# Nanobody Variants Against the Lipoprotein Carrier LolA

The target is LolA, the outer membrane lipoprotein carrier protein, from *Pseudidiomarina sediminum*.

Target sequence: MSLYRYLLLLSCTIIMLGSPRVGAQDAPSDALKNFLAAQQQPLPLHVNFVQRRSIEGLPRPLVSEGELTITATQVLWHTQQPLQQQLTISAEGITAGGDGTTMRGSEVVAQLLLAVLQGDAEALAQSFSYQQTEHCLALQPKAAQLQQFIREITSCGSAGIEQVTIEETQGNRSVITFTPRESQADATH

Starting nanobody, the first parent sequence: QVQLQESGGGLVQSGGSLRLSCAASRNDLELILMGWYRQAPGNQRELVASILRDGTIYYVDSVKGRFTISRDIAENTVYLQMNSLNPEDTAVYYCKGTSLLLPFSFSYWGKGTQVTVSS

Predicted structure:
Amino acid sequence: MSLYRYLLLLSCTIIMLGSPRVGAQDAPSDALKNFLAAQQQPLPLHVNFVQRRSIEGLPRPLVSEGELTITATQVLWHTQQPLQQQLTISAEGITAGGDGTTMRGSEVVAQLLLAVLQGDAEALAQSFSYQQTEHCLALQPKAAQLQQFIREITSCGSAGIEQVTIEETQGNRSVITFTPRESQADATH
Amino acid sequence: QVQLQESGGGLVQSGGSLRLSCAASRNDLELILMGWYRQAPGNQRELVASILRDGTIYYVDSVKGRFTISRDIAENTVYLQMNSLNPEDTAVYYCKGTSLLLPFSFSYWGKGTQVTVSS
Repeated sequence: MSLYRYLLLLSCTIIMLGSPRVGAQDAPSDALKNFLAAQQQPLPLHVNFVQRRSIEGLPRPLVSEGELTITATQVLWHTQQPLQQQLTISAEGITAGGDGTTMRGSEVVAQLLLAVLQGDAEALAQSFSYQQTEHCLALQPKAAQLQQFIREITSCGSAGIEQVTIEETQGNRSVITFTPRESQADATH
Repeated sequence: QVQLQESGGGLVQSGGSLRLSCAASRNDLELILMGWYRQAPGNQRELVASILRDGTIYYVDSVKGRFTISRDIAENTVYLQMNSLNPEDTAVYYCKGTSLLLPFSFSYWGKGTQVTVSS
């Protein structure tokens, strides 16, 4: 029995006070759904990334590169340079290495990353205030737990996510550029 | 979650030395960058020195030759040896640690330790 069925049953029992609005308050706007649908590509999605981190305390940005695989249930984040690291992002949290150990306290960050990278309109609407521009979606977290680290995430792209900008609360900034990774990497070279 | 604790602050005469230390908890994510910042009354917090896990070091010009940053990676501890102190060095000194987790760079601050240099 799904949580949705419980919510519907509760709505029926409260009818004498008027129409329930629980679902409408949590629902994403049509504009958000349309933006994400236009931006979405079929999963699994394979991309290369380049990330430039501007970090207070360093005179030049840190640059890292690697690849992402985005599926319906998880994201595989493989940093290849400057250091090799592979992380698995799922609803349960972030897991490092081959032993499967989940990082404590990573569940909220993992769910945020999944919502953004998978284009999950329901999760985004529940967790973020949002504003749309021509090809970008700006997201501000509602929960204080996320506000400790993230001031804003901006996801841009017309035929898939092309750039994500993260403005962190302490002033650090990251720009991540994505490019398609096709069977070319597997067939060459 | 990372927790940072500074120690070693205090009152010292001009020309004197102090050694600050900052320990990070061992049950948290790896800190790729650790550093020291200071804030004097009425001023913005400024970087003093930083050290990457690979040993790359940066100092602000006003402390070069007088301050030395080092870290013990195994103990998740960063140190600041402060020599030839002058009254301009009077400030609250803060330890900062930064971890890189996927697209994020999470920064953690200590509570600060007072350094007072009398003339």

Every structure and every effect on binding described here comes from a prediction model, not from a laboratory test.

## 1. Position 105

Briefly: S to A at position 105 and binding?

Result: No effect, by prediction. The parent sequence stays as it is. S105 sits in CDR3, where its backbone hydrogen-bonds to the target's E168 and N172. A105 keeps the backbone bond to E168, loses the one to N172, and rests against the target's I55. Alanine is also small, which probably helps it fit in the same space.

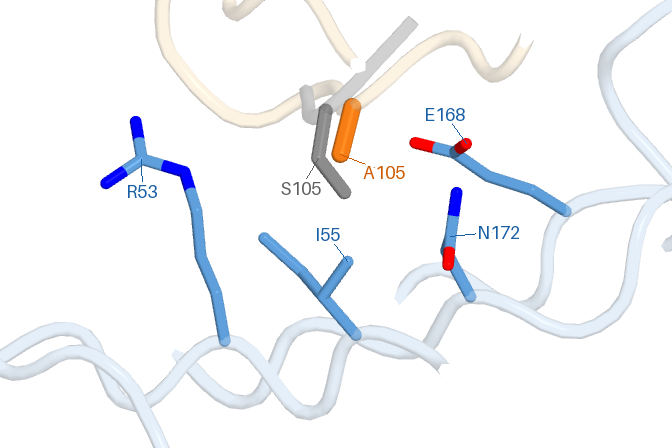
S to A at position 105, with the old side chain in gray, the new one in orange and the target's R53, I55, E168 and N172 in blue. Each close-up shows one of several predicted models, with close polar atoms joined by dashes; the text counts only contacts that most of the models share.

## 2. Position 106

Would F to Y at position 106 be considered an affinity-maturing change?

Result: Yes, it is predicted to mature affinity, and Y106 joins the parent sequence. This CDR3 residue stacks against the target's F149 both before and after the mutation. Nearby, the binder's S105 gains a hydrogen bond to the target's N172. Tyrosine keeps the aromatic ring and adds a polar hydroxyl, which may suit a spot with both greasy and polar neighbors.

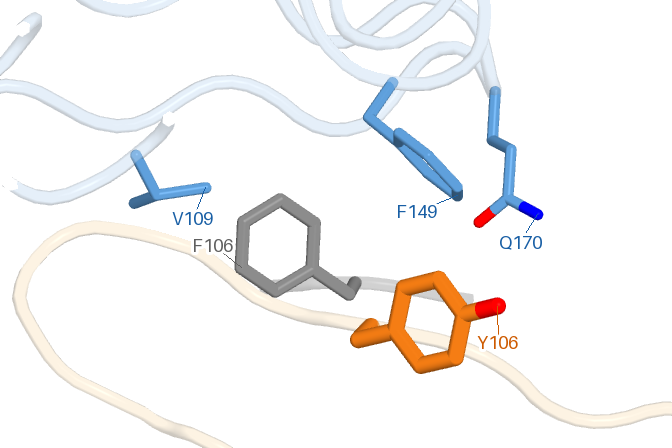
F to Y at position 106, shown with the target's V109, F149 and Q170.

## 3. Position 105 again

Assess whether the S to K variant at position 105 is likely to gain or lose affinity for the target.

Result: Likely to lose affinity, and by a wide margin in the prediction. The parent sequence keeps S105. There, the serine hydrogen-bonds to the target's E168 through its backbone, and also to E168 and N172. With K105 the model finds no binding pose it trusts, so there are no new contacts to read. Lysine's charge is opposite to that of E168, but its length is probably too much for a place that holds a small residue.

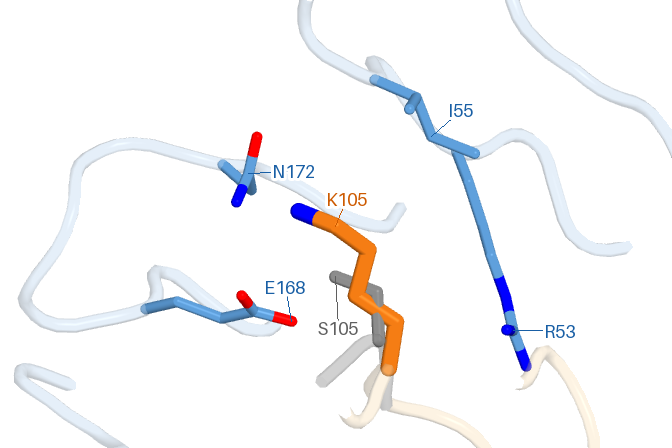
S to K at position 105, shown with the target's R53, I55, E168 and N172.

## 4. Position 103

Would P to E at position 103 be a step backward for this binder?

Result: No, more like standing still; predicted binding is about level, and the parent sequence keeps P103. In CDR3, P103 hydrogen-bonds through its backbone to the target's Q51 and lies against W77, L113 and I166. E103 holds on to W77 alone and forms a salt bridge with the target's R53. The pose shifts, and the binder's L102 picks up the target's M103 and V109. The new charge pairing may offset the lost hydrophobic contact.

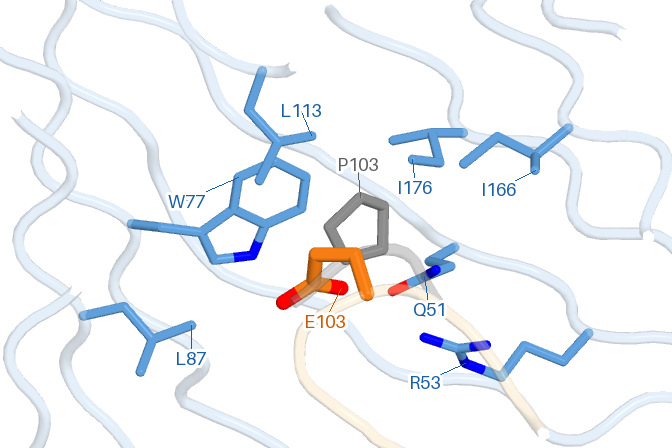
P to E at position 103, shown with the target's Q51, R53, W77, L87, L113, I166 and I176.

## 5. Positions 31 and 107

Is the pair L to N at position 31 and S to D at position 107 harmful or helpful to the complex with the target?

Result: Helpful, by prediction, and both mutations enter the parent sequence. In CDR1, L31 has no lasting contact, while N31 lightly touches the target's Q85. In CDR3, S107 only grazes the target's Q170, whereas D107 hydrogen-bonds to it through the backbone and also bonds to N172. Elsewhere, the binder's L33 moves from the target's L58 to I55, L47 gains L58, L100 gains a backbone bond to R53, and F104 loses L113. Both new side chains are polar and face polar target residues, a plausible reason for the gain, but this variant cannot divide the credit.

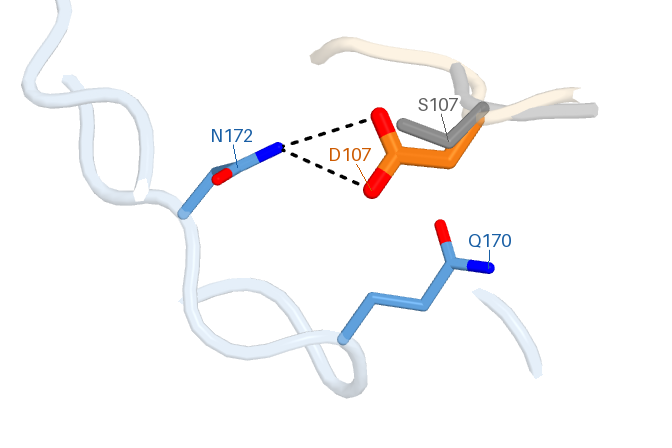
S to D at position 107, shown with the target's Q170 and N172.

## 6. Positions 96, 100, 103 and 104

Briefly: K to W at position 96, L to D at position 100, P to W at position 103 and F to Y at position 104, and binding?

Result: Impairs it severely, by prediction. The parent sequence is unchanged. All four residues are in CDR3. In the parent, K96 lightly touches the target's I55; L100 packs against R53 and L62 and has a backbone bond to R53; P103 bonds to Q51 through its backbone and covers W77 and L113; F104 nestles among V109, F149, I150, I166 and E168. The variant yields no trustworthy pose. Bulky tryptophans and a charge in place of a leucine may disrupt the fit, but the blame cannot be assigned to any one mutation.

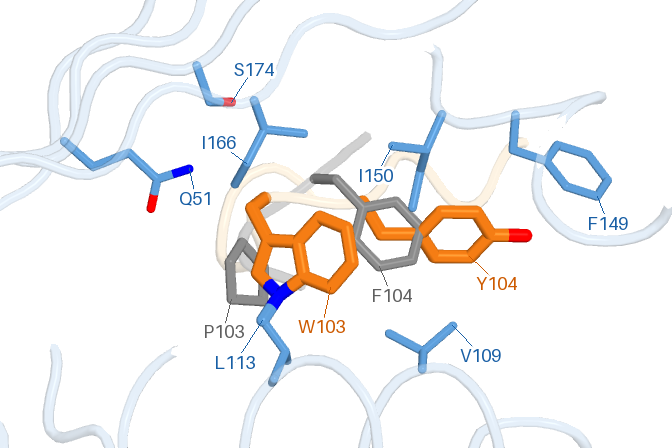
P to W at position 103 and F to Y at position 104, shown with the target's Q51, V109, L113, F149, I150, I166 and S174.

## 7. Positions 53, 58, 104 and 106

Would R to F at position 53, Y to H at position 58, F to N at position 104 and Y to F at position 106 be considered an affinity-maturing change?

Result: No, it is predicted to erode affinity heavily, and the parent sequence stands. In CDR2, F53 touches the target's P82 as well as L83, and H58 keeps Y58's contact with P59. In CDR3, N104 gives up F104's whole hydrophobic cluster and retains only a backbone bond to the target's E168. F106 leaves F149 for the target's I94, S106 and V109 as the pose shifts. The binder's Y37 also loses its bond to the backbone of E56, and L100 loses R53. Small, polar asparagine is a poor replacement for a greasy ring, which may be part of the cause, though four mutations are mixed here.

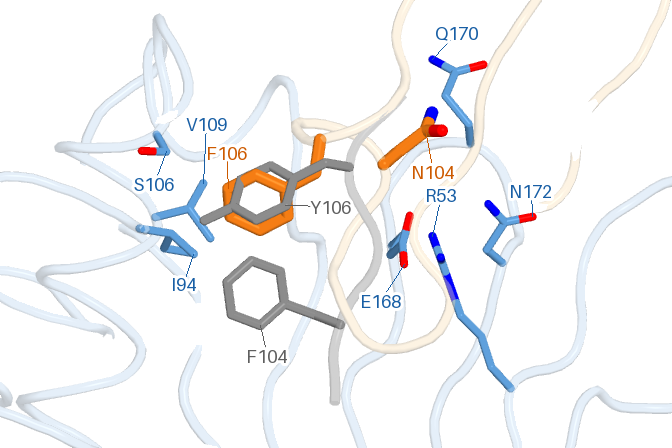
F to N at position 104 and Y to F at position 106, with the old binder laid onto the new pose and the target's R53, I94, S106, V109, E168, Q170 and N172 drawn.

## 8. Position 107

Assess whether the D to F variant at position 107 is likely to gain or lose affinity for the target.

Result: Likely to lose affinity, so D107 stays in the parent sequence. The aspartate's backbone bond to the target's Q170 and its hydrogen bond to N172 both vanish. F107 lies against F149 and Q170 instead. Farther off, the binder's Y37 loses its bond to the backbone of E56, L100 loses L62, and F104 loses E168. An oily ring lacks the charge and polarity of the acid, which probably matters beside polar target residues.

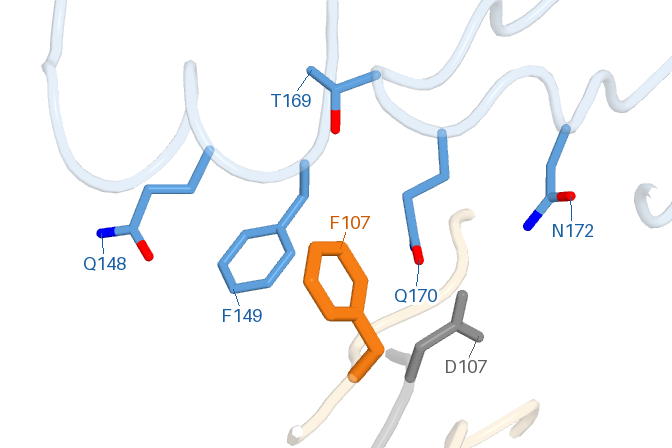
D to F at position 107, shown with the target's Q148, F149, T169, Q170 and N172.

## 9. Position 52

Would L to H at position 52 be a step backward for this binder?

Result: No, more like standing still, according to the prediction. The parent sequence keeps L52. This CDR2 residue rests on the target's L62, and H52 does the same. Since one contact replaces its like, the spot appears tolerant of a more polar side chain.

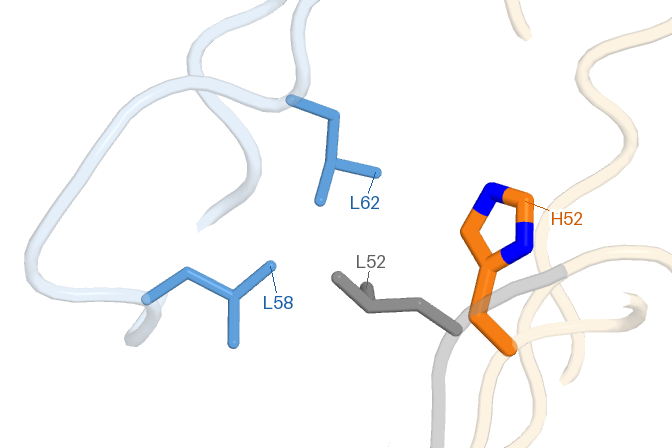
L to H at position 52, shown with the target's L58 and L62.

## 10. Positions 31 and 33

Is the pair N to A at position 31 and L to Y at position 33 harmful or helpful to the complex with the target?

Result: Harmful, and strongly so in the prediction; the parent sequence is kept. Both residues are in CDR1. A31 loses N31's light touch on the target's Q85, while Y33 keeps L33's contact with I55 and adds L58. Losses appear in CDR3: the binder's L100 gives up its backbone bond to R53 and its packing on L62, and L101 lets go of Q85, though F104 gains L113. The larger tyrosine may crowd its neighbors, but the two mutations are not separated.

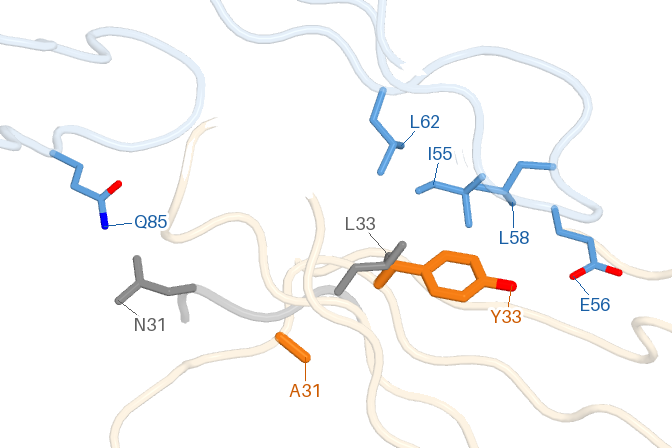
L to Y at position 33 and N to A at position 31, shown with the target's I55, E56, L58, L62 and Q85.

## 11. Positions 52, 101, 103 and 104

Briefly: L to I at position 52, L to F at position 101, P to I at position 103 and F to L at position 104, and binding?

Result: Impairs it, by prediction, so the parent sequence holds. In CDR2, I52 keeps the contact with the target's L62. The rest are in CDR3, and the pose shifts. F101 trades L101's backbone bond to Q85 for a broad greasy contact with L3, Y6, L7, L87, I94 and M103. I103 loses the backbone bond to Q51, which the binder's L102 takes up, but still covers W77 and L113 and adds I166 and I176. L104 keeps only I150 from F104's cluster and gains a backbone bond to R53. Leucine is smaller than phenylalanine and not aromatic, which may weaken position 104, but no single mutation can be blamed.

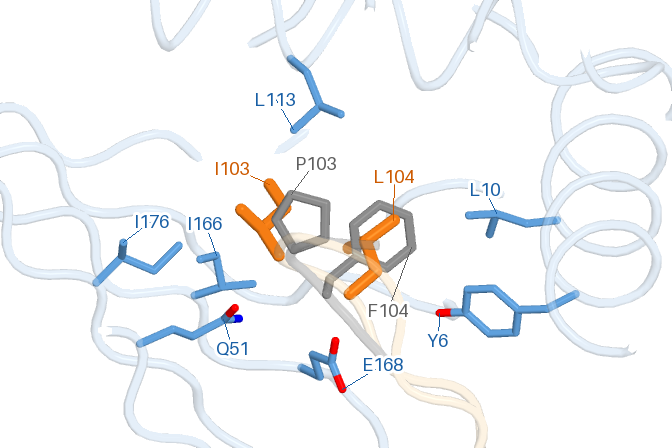
P to I at position 103 and F to L at position 104, shown with the target's Y6, L10, Q51, L113, I166, E168 and I176.

## 12. Positions 31, 100, 102 and 103

Would N to P at position 31, L to F at position 100, L to V at position 102 and P to A at position 103 be considered an affinity-maturing change?

Result: No, predicted affinity stays flat, and the parent sequence is retained. In CDR1, P31 loses the light touch on the target's Q85. In CDR3, F100 still packs on R53 but drops its backbone bond there and its contact with L62. V102 keeps its backbone bond to R53 and reaches W77, L87, I89, I94 and L113, where L102 met only I94. A103 keeps the backbone bond to Q51 and the contact with W77, but not L113. The replacements in CDR3 are all nonpolar, like the originals, which may be why gains and losses roughly cancel.

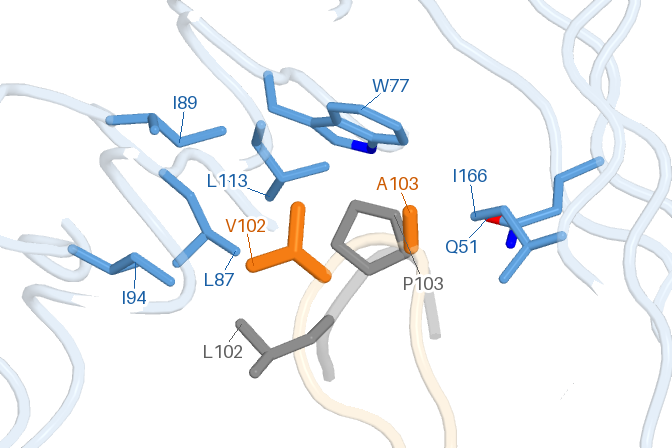
P to A at position 103 and L to V at position 102, shown with the target's Q51, W77, L87, I89, I94, L113 and I166.

## 13. Position 107 again

Assess whether the D to H variant at position 107 is likely to gain or lose affinity for the target.

Result: Likely to lose affinity, and D107 remains in the parent sequence. H107 still hydrogen-bonds to the target's N172 and packs on Q170, but the backbone bond to Q170 is gone. The binder's F104 also loses E168, and S105 loses its bond to N172. Histidine is polar but lacks aspartate's negative charge, so polarity alone is probably not enough here.

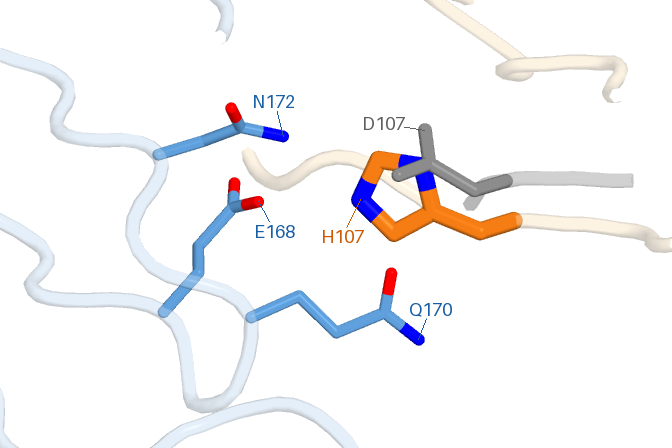
D to H at position 107, shown with the target's E168, Q170 and N172.

## 14. Positions 53, 58, 101 and 102

Would R to F at position 53, Y to K at position 58, L to F at position 101 and L to W at position 102 be a step backward for this binder?

Result: Yes, predicted binding worsens, and the parent sequence is untouched. In CDR2, F53 swaps the target's L83 for P82, and K58 makes only faint contact with G57, L58 and P59. In CDR3, F101 loses the backbone bond to Q85 and now meets I94 and M103. W102 gives up the backbone bond to R53, packs on F49, W77 and I89, and hydrogen-bonds to Q51. The pose shifts, and the binder's L100 loses its own backbone bond to R53. The larger CDR3 side chains may force that shift, but the mutations are not tested apart.

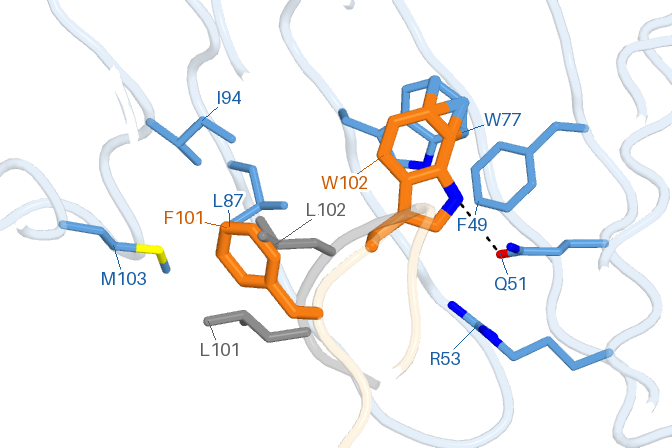
L to W at position 102 and L to F at position 101, shown with the target's F49, Q51, R53, W77, L87, I94 and M103.

## 15. Position 101

Is L to P at position 101 harmful or helpful to the complex with the target?

Result: Harmful, with a large predicted loss; L101 stays in the parent sequence. This CDR3 leucine has a backbone bond to the target's Q85 and packs on Q85, L87 and M103. P101 just brushes Q85 and L87, and the binder's F104 loses F149. Proline's smaller side chain probably fills the space less well.

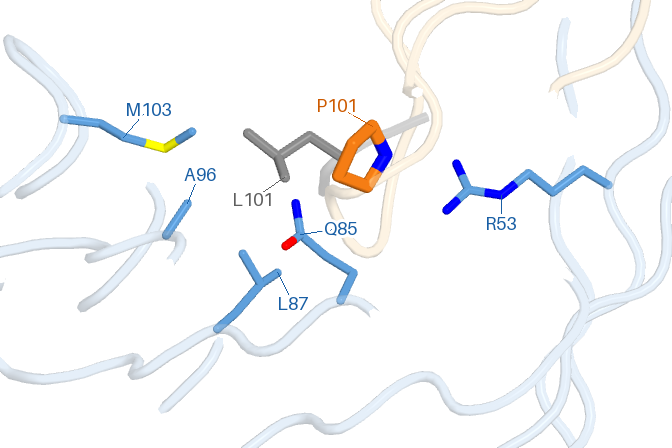
L to P at position 101, shown with the target's R53, Q85, L87, A96 and M103.

## 16. Positions 28, 29, 30 and 56

Briefly: D to I at position 28, L to F at position 29, E to R at position 30 and T to P at position 56, and binding?

Result: Improves it, by prediction, and all four mutations enter the parent sequence. The first three are in CDR1 and the last in CDR2. None of the original residues has a lasting target contact, and of the new ones only R30 lightly touches the target's L83. The binder's Y37 gains packing on E56, while L52 loses L62. These contacts do not explain the gain, and the credit cannot be divided.

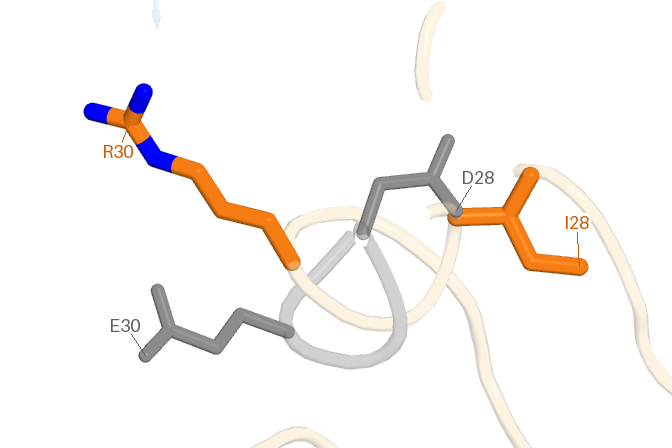
E to R at position 30 and D to I at position 28, with no target residue close enough to be drawn.

This last parent sequence is the best design overall, with predicted binding far better than the start's.

Final nanobody: QVQLQESGGGLVQSGGSLRLSCAASRNIFRNILMGWYRQAPGNQRELVASILRDGPIYYVDSVKGRFTISRDIAENTVYLQMNSLNPEDTAVYYCKGTSLLLPFSYDYWGKGTQVTVSS

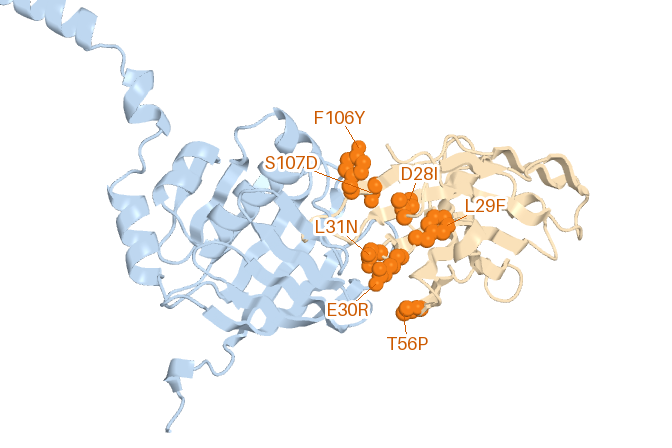
The whole final complex, with the target in pale blue, the binder in pale orange and the side chains that differ from the start as orange spheres.

## What this target wants from a binder

The predictions favor a CDR3 that carries most of the interface, with greasy residues followed by polar ones. L101 is the clearest hydrophobic need: proline alone is very costly there, and phenylalanine appears only in losing combinations. F104 fills a pocket lined by the target's V109, F149, I150 and I166. Tyrosine, asparagine and leucine there all appear in losing variants, but never alone, so keeping phenylalanine is a cautious choice.

Position 103 is more forgiving. Glutamate alone is neutral, and alanine is tolerated in a mixed variant, while tryptophan and isoleucine occur only in losing sets. Positions 100 and 102 seem to accept other nonpolar residues, judging from one neutral combination.

Next to the target's E168, Q170 and N172, the predictions favor a small residue at 105, tyrosine over phenylalanine at 106, and aspartate at 107. Avoid lysine at 105, and phenylalanine or histidine at 107.

Outside CDR3, leucine at 33 is the safer choice, since tyrosine was tried only alongside a change at 31. Position 52 tolerates histidine. Y37 and R45 both engage the target's E56 in the final model and are worth preserving, though neither was varied. The gain from positions 28, 29, 30 and 56 is best treated as a package whose cause is unknown.